# Side-chain swaps in a nanobody against a head decoration protein

The target is a head decoration protein from Pseudomonadota.

Target sequence: MTVLTQPPGMGDVLKYELNPNFTRESVTLLAGAAYPVGAVLGRITASGKYKLATSGGTDGAQTAAAVLLYAVDATAADASALVVTRGPAIVSKAALVFDATVDDPAKTVTKHGQLTALGIIPRDTA

Starting nanobody, numbered sequentially rather than by an antibody scheme: QVQLQESGGGVVGPGGSLRLACAFSGRTDILYIIAWFRQTPGEERDFVAAIIWSVDPASYGDFVEGRFTITRDNAKNTVNLQMNFLKPEDTADYYCAAMALDSPDYSFDYWGQGTQVTVSS

Folding the sequences together gives this model.
């Protein structure tokens, strides 16, 4: 079945951004995954690379640190990515994509709180 | 719900400094972004600086070039703009503005009355 042929884009995730030059950074995504638009990322302390933010763990990526603006295929190798790492920015809750370990509403609320601490506000948006 | 009042404007020579303050009263628990804008006659408002009410850090317009610093004091319900190395092109009316956390159209709905900054040669 052909679904709507338009994949999720940045505008589905990022609803408001005061100053892109301030809120966005180029970072390195850890090899081994394809990262969709809206991926909630954490920073690995030892390497400085980003991966999907986990629920639990101790490598640093257990704390949400960024939201991915464009899909990036890092399956074969590390890849550069453009992310939002700080506010002022407002993102759609429904468009966020989480690691498999973020598998219940309480863990999702925790990730929302971690983004809010960066000034990135997850909201219910149309 | 929230009232904003600017202060600290005035006249200064080139290279001088001024400190603007924005005082908030009312429902400050609804605040998300506090920003300074400036406007010269006949022109659109320019973004100067912004800070999030509840977290760091701050953001600045390109023309600021490291000369201004925005800070907040949540205990005193104030946001300040320290302006150093002022140039004649910084002459403008300066406004503080606030966006609420739940602003439906992502707009700055709360504004002060403005304070004039004049940098005269």
């Amino acid at each position: 079945m052909t679904v709507l042929t338009q994949p999720p884009g940045m505008g589905d995730v990022l609803k408001y951004e005061l100053n892109p030059n301030f809120t966005r950074e180029s970072v390195t995504l850890l090899a081994g995954a394809a990262y969709p638009v809206g991926a909630v990322l954490g920073r690995i302390t030892a390497s400085g690379k980003y991966k999907l933010a986990t629920s639990g763990g101790t490598d640093g990526a257990q704390t949400a640190a960024a939201v991915l603006l464009y899909a990036v295929d890092a399956t074969a190798a590390d890849a550069s990515a453009l992310v939002v790492t700080r506010g002022p920015a407002i993102v759609s809750k429904a468009a966020l994509v989480f690691d498999a370990t973020v598998d219940d509403p309480a863990k999702t609320v925790t990730k929302h709180g971690q983004l809010t601490a960066l000034g990135i506000i997850p909201r219910d948006t149309a | 719900q929230v009232q904003l009042q600017e202060s600290g404007g005035g006249v200064v020579g080139p290279g001088g400094s001024l400190r603007l303050a924005c005082a908030f009263s009312g429902r400050t628990d609804i605040l998300y972004i506090i920003a300074w804008f400036r406007q010269t006659p006949g022109e659109e408002r320019d973004f100067v600086a912004a800070i999030i009410w509840s977290v760091d850090p701050a953001s600045y317009g390109d023309f600021v070039e490291g000369r201004f610093t925005i800070t907040r004091d949540n205990a005193k319900n104030t946001v300040n703009l320290q302006m150093n190395f002022l140039k004649p092109e910084d002459t403008a009316d300066y406004y503080c503005a606030a966006m609420a956390l739940d602003s439906p159209d992502y707009s700055f709905d709360y504004w002060g009355q403005g304070t004039q900054v004049t940098v005269s040669s």

All structures and outcomes here are computed, with a model's rating of the predicted interface standing in for any experiment.

## Ile52 to Asp

What happens when the nanobody's Ile52, which rests against the target's Gly87, Pro88 and Gly119 from the CDR2 loop, becomes Asp?

The variant is predicted to bind far more weakly than the starting design, our initial reference. The model cannot place it reliably, so its contacts are unknown. Glycine and proline offer a carboxylate no countercharge, and burying one there is probably costly.

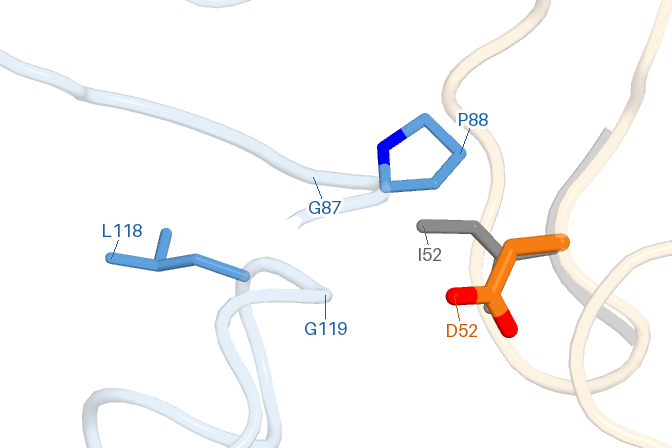
Ile52 to Asp near the target's Gly87, Pro88 and Gly119, with the old side chain gray, the new one orange and target residues blue. Each close-up shows one of several predicted models, with close polar atoms joined by dashes; the text counts only contacts that most of the models share.

## Val55 to Trp and Ser59 to Trp

How do two tryptophans fare in CDR2? They replace Val55, which touches the target's Ala117, and Ser59, which hydrogen-bonds to its Asn19 and lies against Phe22.

Predicted affinity falls sharply, and no dependable binding arrangement emerges. Either large ring might crowd the interface, but the paired swaps cannot be judged separately.

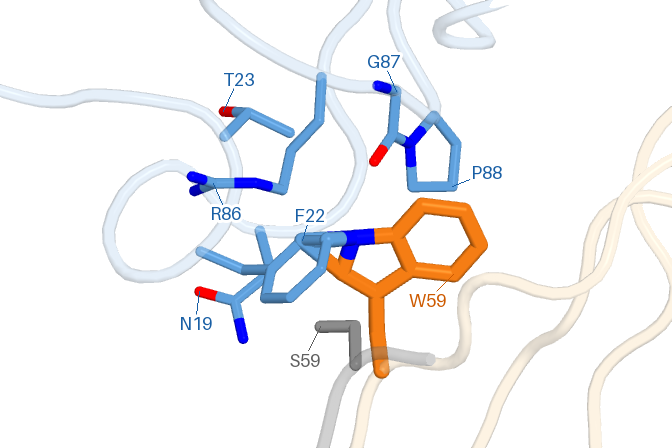
Ser59 to Trp, with target residues including Asn19, Phe22 and Arg86.

## Ile33 to Leu and Phe108 to Leu

What does leucine do in place of both Ile33 and Phe108? Ile33, in CDR1, meets the target's Tyr16 and Pro88, while Phe108, in CDR3, leans on its Leu18.

This variant scores below the reference, and its placement is uncertain. Both positions stay hydrophobic, which suggests that shape matters at one or both: leucine branches differently from isoleucine and lacks phenylalanine's flat face.

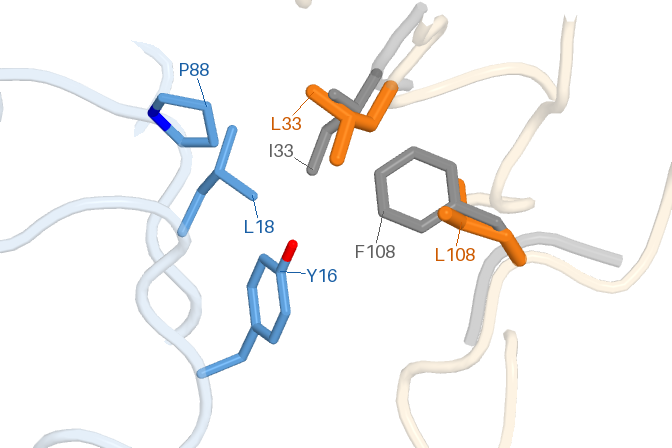
Ile33 to Leu and Phe108 to Leu beside the target's Tyr16, Leu18 and Pro88.

## Ser59 to Gly and Ser103 to Arg

What if one serine shrinks while another grows? Ser59, which contacts the target's Asn19 and Phe22, becomes Gly. Ser103 in CDR3, whose backbone hydrogen-bonds to the target's Arg123, becomes Arg.

The pair is predicted to bind more weakly, with no trustworthy structure to inspect. Glycine has no side chain to offer Asn19 or Phe22, and the new arginine could repel Arg123. Either might account for the drop.

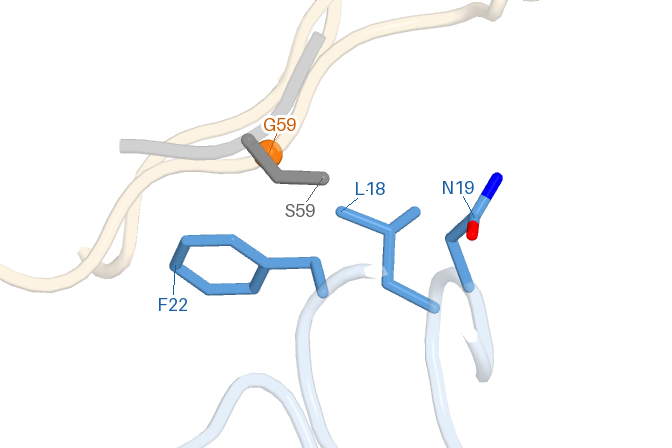
Ser59 to Gly near the target's Leu18, Asn19 and Phe22.

## Ser103 to Trp

How does the design respond when only Ser103, with its backbone bond to the target's Arg123, changes to Trp?

It scores far below the reference and has no convincing position on the target. The old contact does not explain this, since tryptophan has the same backbone groups. Perhaps a large side chain here alters the shape of CDR3.

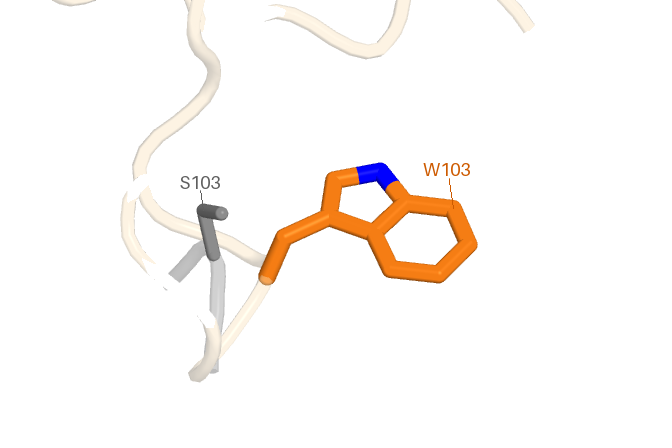
Ser103 to Trp, with no target residue near enough to be drawn.

## Ile52 to Tyr

How does Tyr compare with Ile52 on the target's patch of Gly87, Pro88 and Gly119?

Predicted affinity falls, and the model is unsure where the variant sits. Aromatic rings often stack well on proline, but this one may be too long for a space that a compact, branched side chain fills.

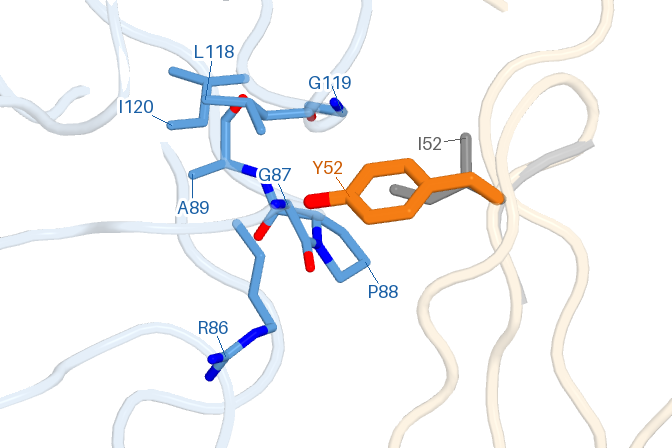
Ile52 to Tyr, overlaid on the earlier design's pose, near target residues including Gly87, Pro88 and Gly119.

## Tyr106 to Gln

What comes of swapping Tyr106 to Gln? This CDR3 tyrosine lies against the target's Lys15, Tyr16, Ile90 and Arg123.

Binding is predicted to be much weaker, and no reliable complex is found. Tyrosine's ring suits both hydrophobic neighbors and the long side chains of lysine and arginine. Glutamine probably cannot reproduce that close fit.

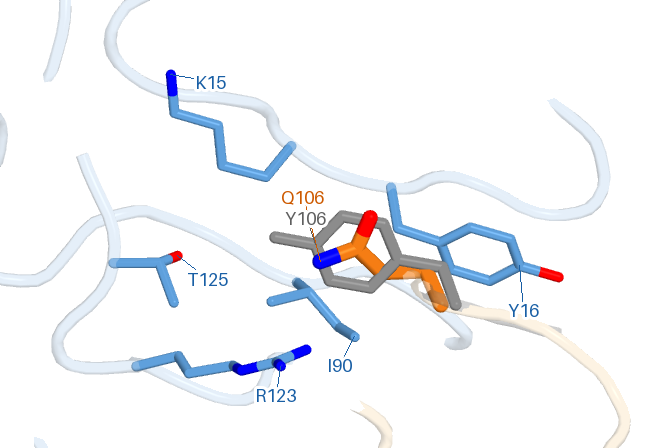
Tyr106 to Gln among the target's Lys15, Tyr16, Ile90 and Arg123.

## Tyr32 to His

What does a different ring do in CDR1? Tyr32, swapped here to His, nestles against the target's Pro88, Ile90 and Ile121 and hydrogen-bonds to the backbone of Ala89 and Gly119.

The variant lands far below the reference in predicted affinity, with its placement unresolved. Histidine is shorter and more polar, so it likely struggles both to fill the hydrophobic site and to reach those backbone groups.

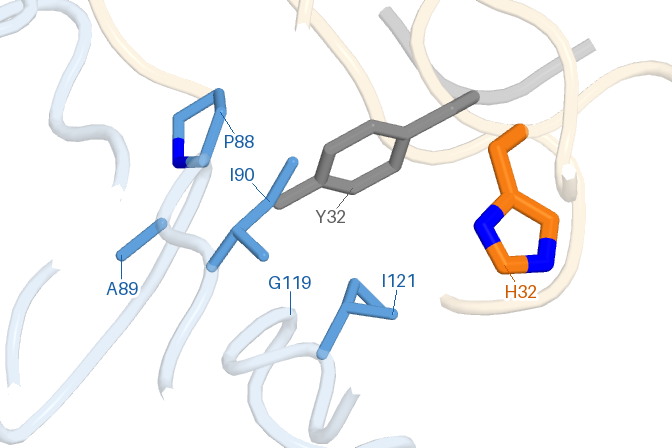
Tyr32 to His beside the target's Pro88, Ala89, Ile90, Gly119 and Ile121.

## Met99 to Val

What is the effect of changing Met99, a CDR3 residue that touches the target's Tyr16, to Val?

Predicted affinity drops steeply, leaving no credible structure of the pair. Methionine is long and flexible, and its sulfur sits well against aromatic rings. Valine may simply not reach Tyr16.

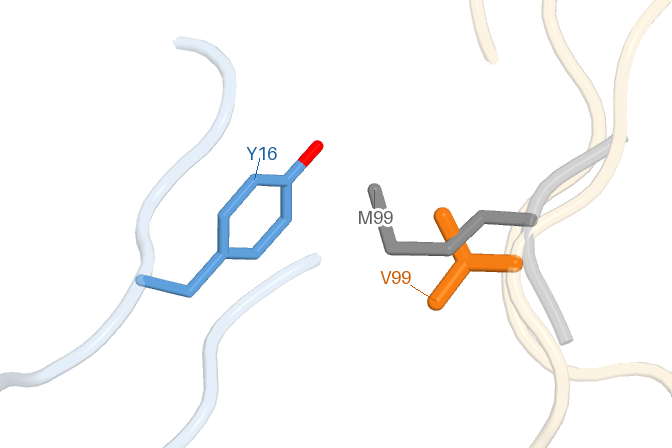
Met99 to Val next to the target's Tyr16.

## Tyr32 to Val and Ser59 to Gly

How do two smaller residues fare together? Val replaces Tyr32, which sits among the target's Pro88, Ile90 and Ile121 and bonds to nearby backbone. Gly replaces Ser59, the partner of the target's Asn19 and Phe22.

The combination scores well below the reference and cannot be docked with confidence. Valine lacks tyrosine's reach and hydroxyl, a plausible cause given the histidine result, though the glycine may contribute too.

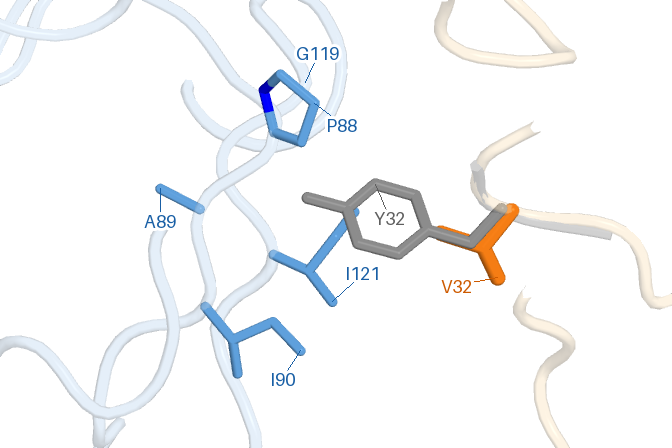
Tyr32 to Val, overlaid on the earlier design's pose, near the target's Pro88, Ile90 and Ile121.

## Val55 to Ala and Ala58 to Val

What if valine and alanine trade places in CDR2? Val55, which rests on the target's Ala117, becomes Ala, and Ala58, which only grazes its Phe22, becomes Val.

This variant is predicted to bind more tightly, and it becomes the reference, carrying both swaps forward. Ala55 lightly brushes the target from Thr116 to Gly119, and Val58 still only grazes Phe22. Meanwhile the nanobody's Pro57 loses its contact with Phe22, and Ser59 its hydrogen bond to Asn19.

These contacts do not explain the gain. The loop may settle more comfortably, but neither swap can be credited alone.

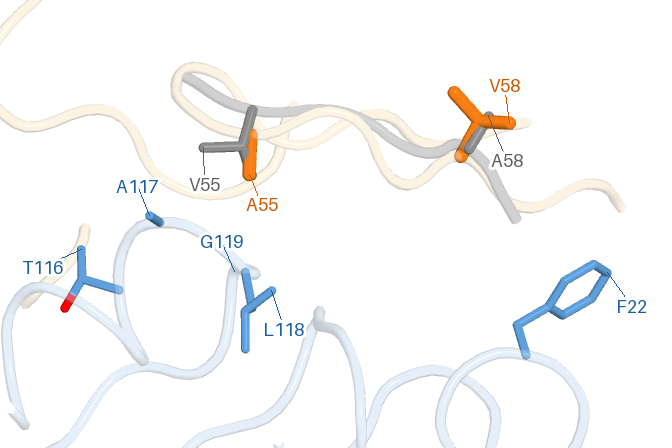
Val55 to Ala and Ala58 to Val, with the target's Phe22 and Thr116 through Gly119.

## Ser54 to Tyr

What happens when Ser54, a CDR2 residue with no consistent target contact, becomes Tyr?

Predicted affinity rises, making this variant the new reference. Tyr54 lies against the target's Thr116, in a helix, and hydrogen-bonds to its backbone. Elsewhere, the backbone of the nanobody's Tyr60 regains a bond to Asn19 seen in the starting design, while Leu101 loses a contact with the target's Ile121.

Tyrosine probably bridges a gap that serine cannot, bringing both a packing surface and a hydroxyl to Thr116.

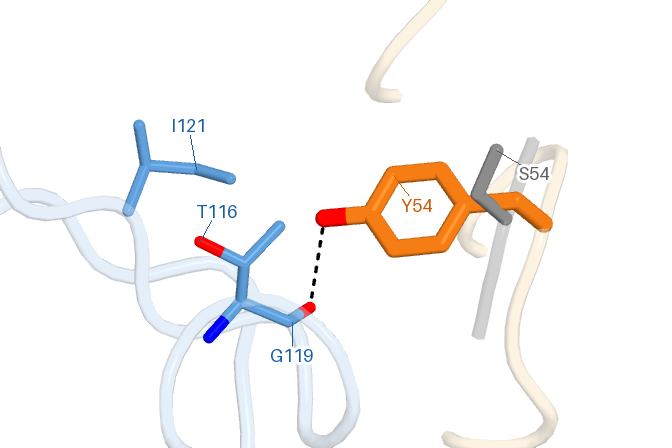
Ser54 to Tyr near the target's Thr116, Gly119 and Ile121.

## Tyr54 to Lys

How does Lys compare with the new Tyr54, which packs against the target's Thr116 and bonds to its backbone?

The lysine variant scores below the reference, so Tyr54 stays. Lys54 finds no lasting partner, and the surrounding contacts shift. The nanobody's Pro57 returns to Phe22, Leu101 returns to Ile121, and Ser59 trades its Phe22 contact for a bond to Asn19. Tyr60 loses its own bond to Asn19.

Length alone seems insufficient at position 54. A rigid ring likely holds against Thr116 better than a flexible, charged chain.

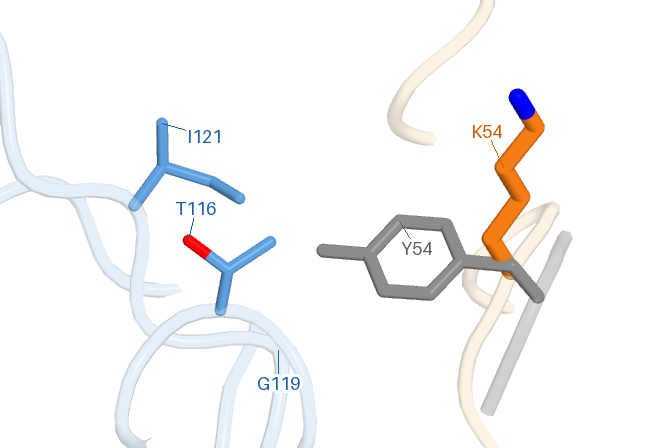
Tyr54 to Lys beside the target's Thr116, Gly119 and Ile121.

## Ile52 to Phe

What does a purely hydrophobic ring do at position 52? Phe replaces Ile52, which still covers the target's Gly87, Pro88 and Gly119.

The variant is predicted to bind far more weakly than the reference, and the model settles on no clear arrangement. Alongside the Asp and Tyr results, this suggests a site that needs isoleucine's compact shape as well as its hydrophobicity.

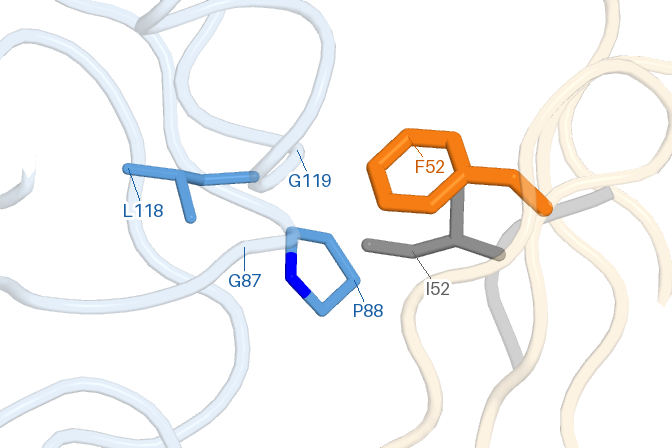
Ile52 to Phe near the target's Gly87, Pro88, Leu118 and Gly119.

## Ser59 to Arg and Tyr106 to Trp

How do two larger side chains fare? Arg replaces Ser59, which now touches just the target's Phe22. Trp replaces Tyr106 amid its Lys15, Tyr16, Ile90 and Arg123.

Predicted affinity falls a long way, and the binding geometry is uncertain. If position 106 fits tyrosine closely, tryptophan could be too wide. The bulk and charge of Arg59 could equally be responsible.

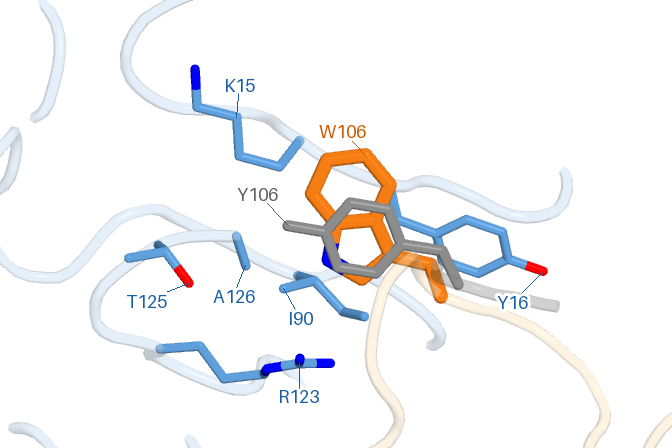
Tyr106 to Trp among target residues including Lys15, Tyr16, Ile90 and Arg123.

## Tyr32 to Gln

What about a flexible amide at position 32? Gln replaces Tyr32, which contacts the target's Pro88, Ile90 and Ile121 and the backbone of Ala89 and Gly119.

It scores far below the reference, with no dependable placement. Glutamine can form hydrogen bonds but, like histidine and valine, probably cannot supply tyrosine's combination of broad packing and a well-placed polar tip.

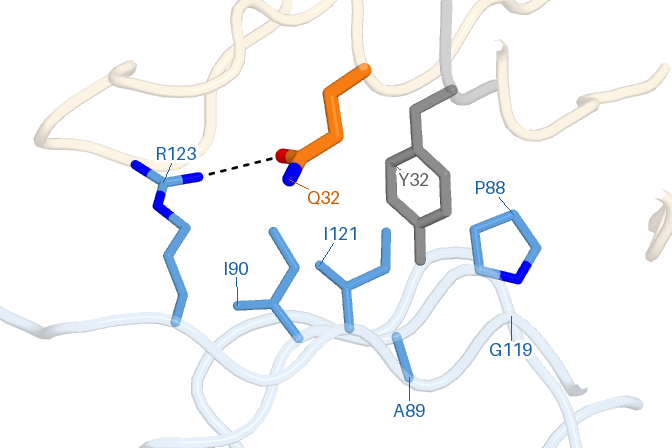
Tyr32 to Gln beside the target's Pro88, Ala89, Ile90, Gly119 and Ile121.

## The resulting design and what the target wants

The best design overall carries Ser54 to Tyr, Val55 to Ala and Ala58 to Val. It is predicted to bind much more tightly than the starting nanobody, though the model has only moderate confidence in its interface.

Final sequence: QVQLQESGGGVVGPGGSLRLACAFSGRTDILYIIAWFRQTPGEERDFVAAIIWYADPVSYGDFVEGRFTITRDNAKNTVNLQMNFLKPEDTADYYCAAMALDSPDYSFDYWGQGTQVTVSS

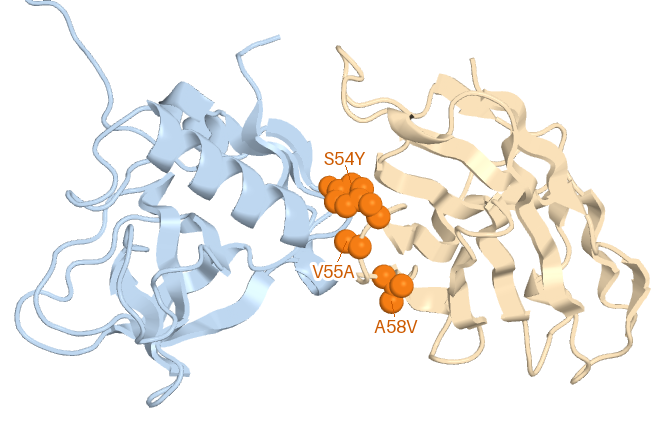
The whole final complex, with the target pale blue, the nanobody pale orange and the changed side chains as orange spheres.

The predictions favor keeping the hydrophobic and aromatic center of the interface. That means Tyr32 for the target's Pro88, Ile90, Ile121 and neighboring backbone, and a compact Ile52 over Gly87, Pro88 and Gly119. In CDR3 it means a long Met99 against Tyr16, and Tyr106 among Lys15, Tyr16, Ile90 and Arg123. Ile33 and Phe108 also look worth keeping, although they were only changed together. The framework contributes untested contacts, with Phe47 on the target's Leu18 and Tyr60 at Asn19 and Phe22.

The predicted gains come from CDR2 positions that had little or no contact: a tyrosine at 54 that reaches the target's Thr116, and Ala55 with Val58 as a pair. The predictions argue against an acid or an aromatic ring at 52, smaller side chains at 32, 99 and 106, lysine in place of Tyr54, and bulk at 103. They also favor leaving Ser59 alone, with less certainty, because every swap there came with another change.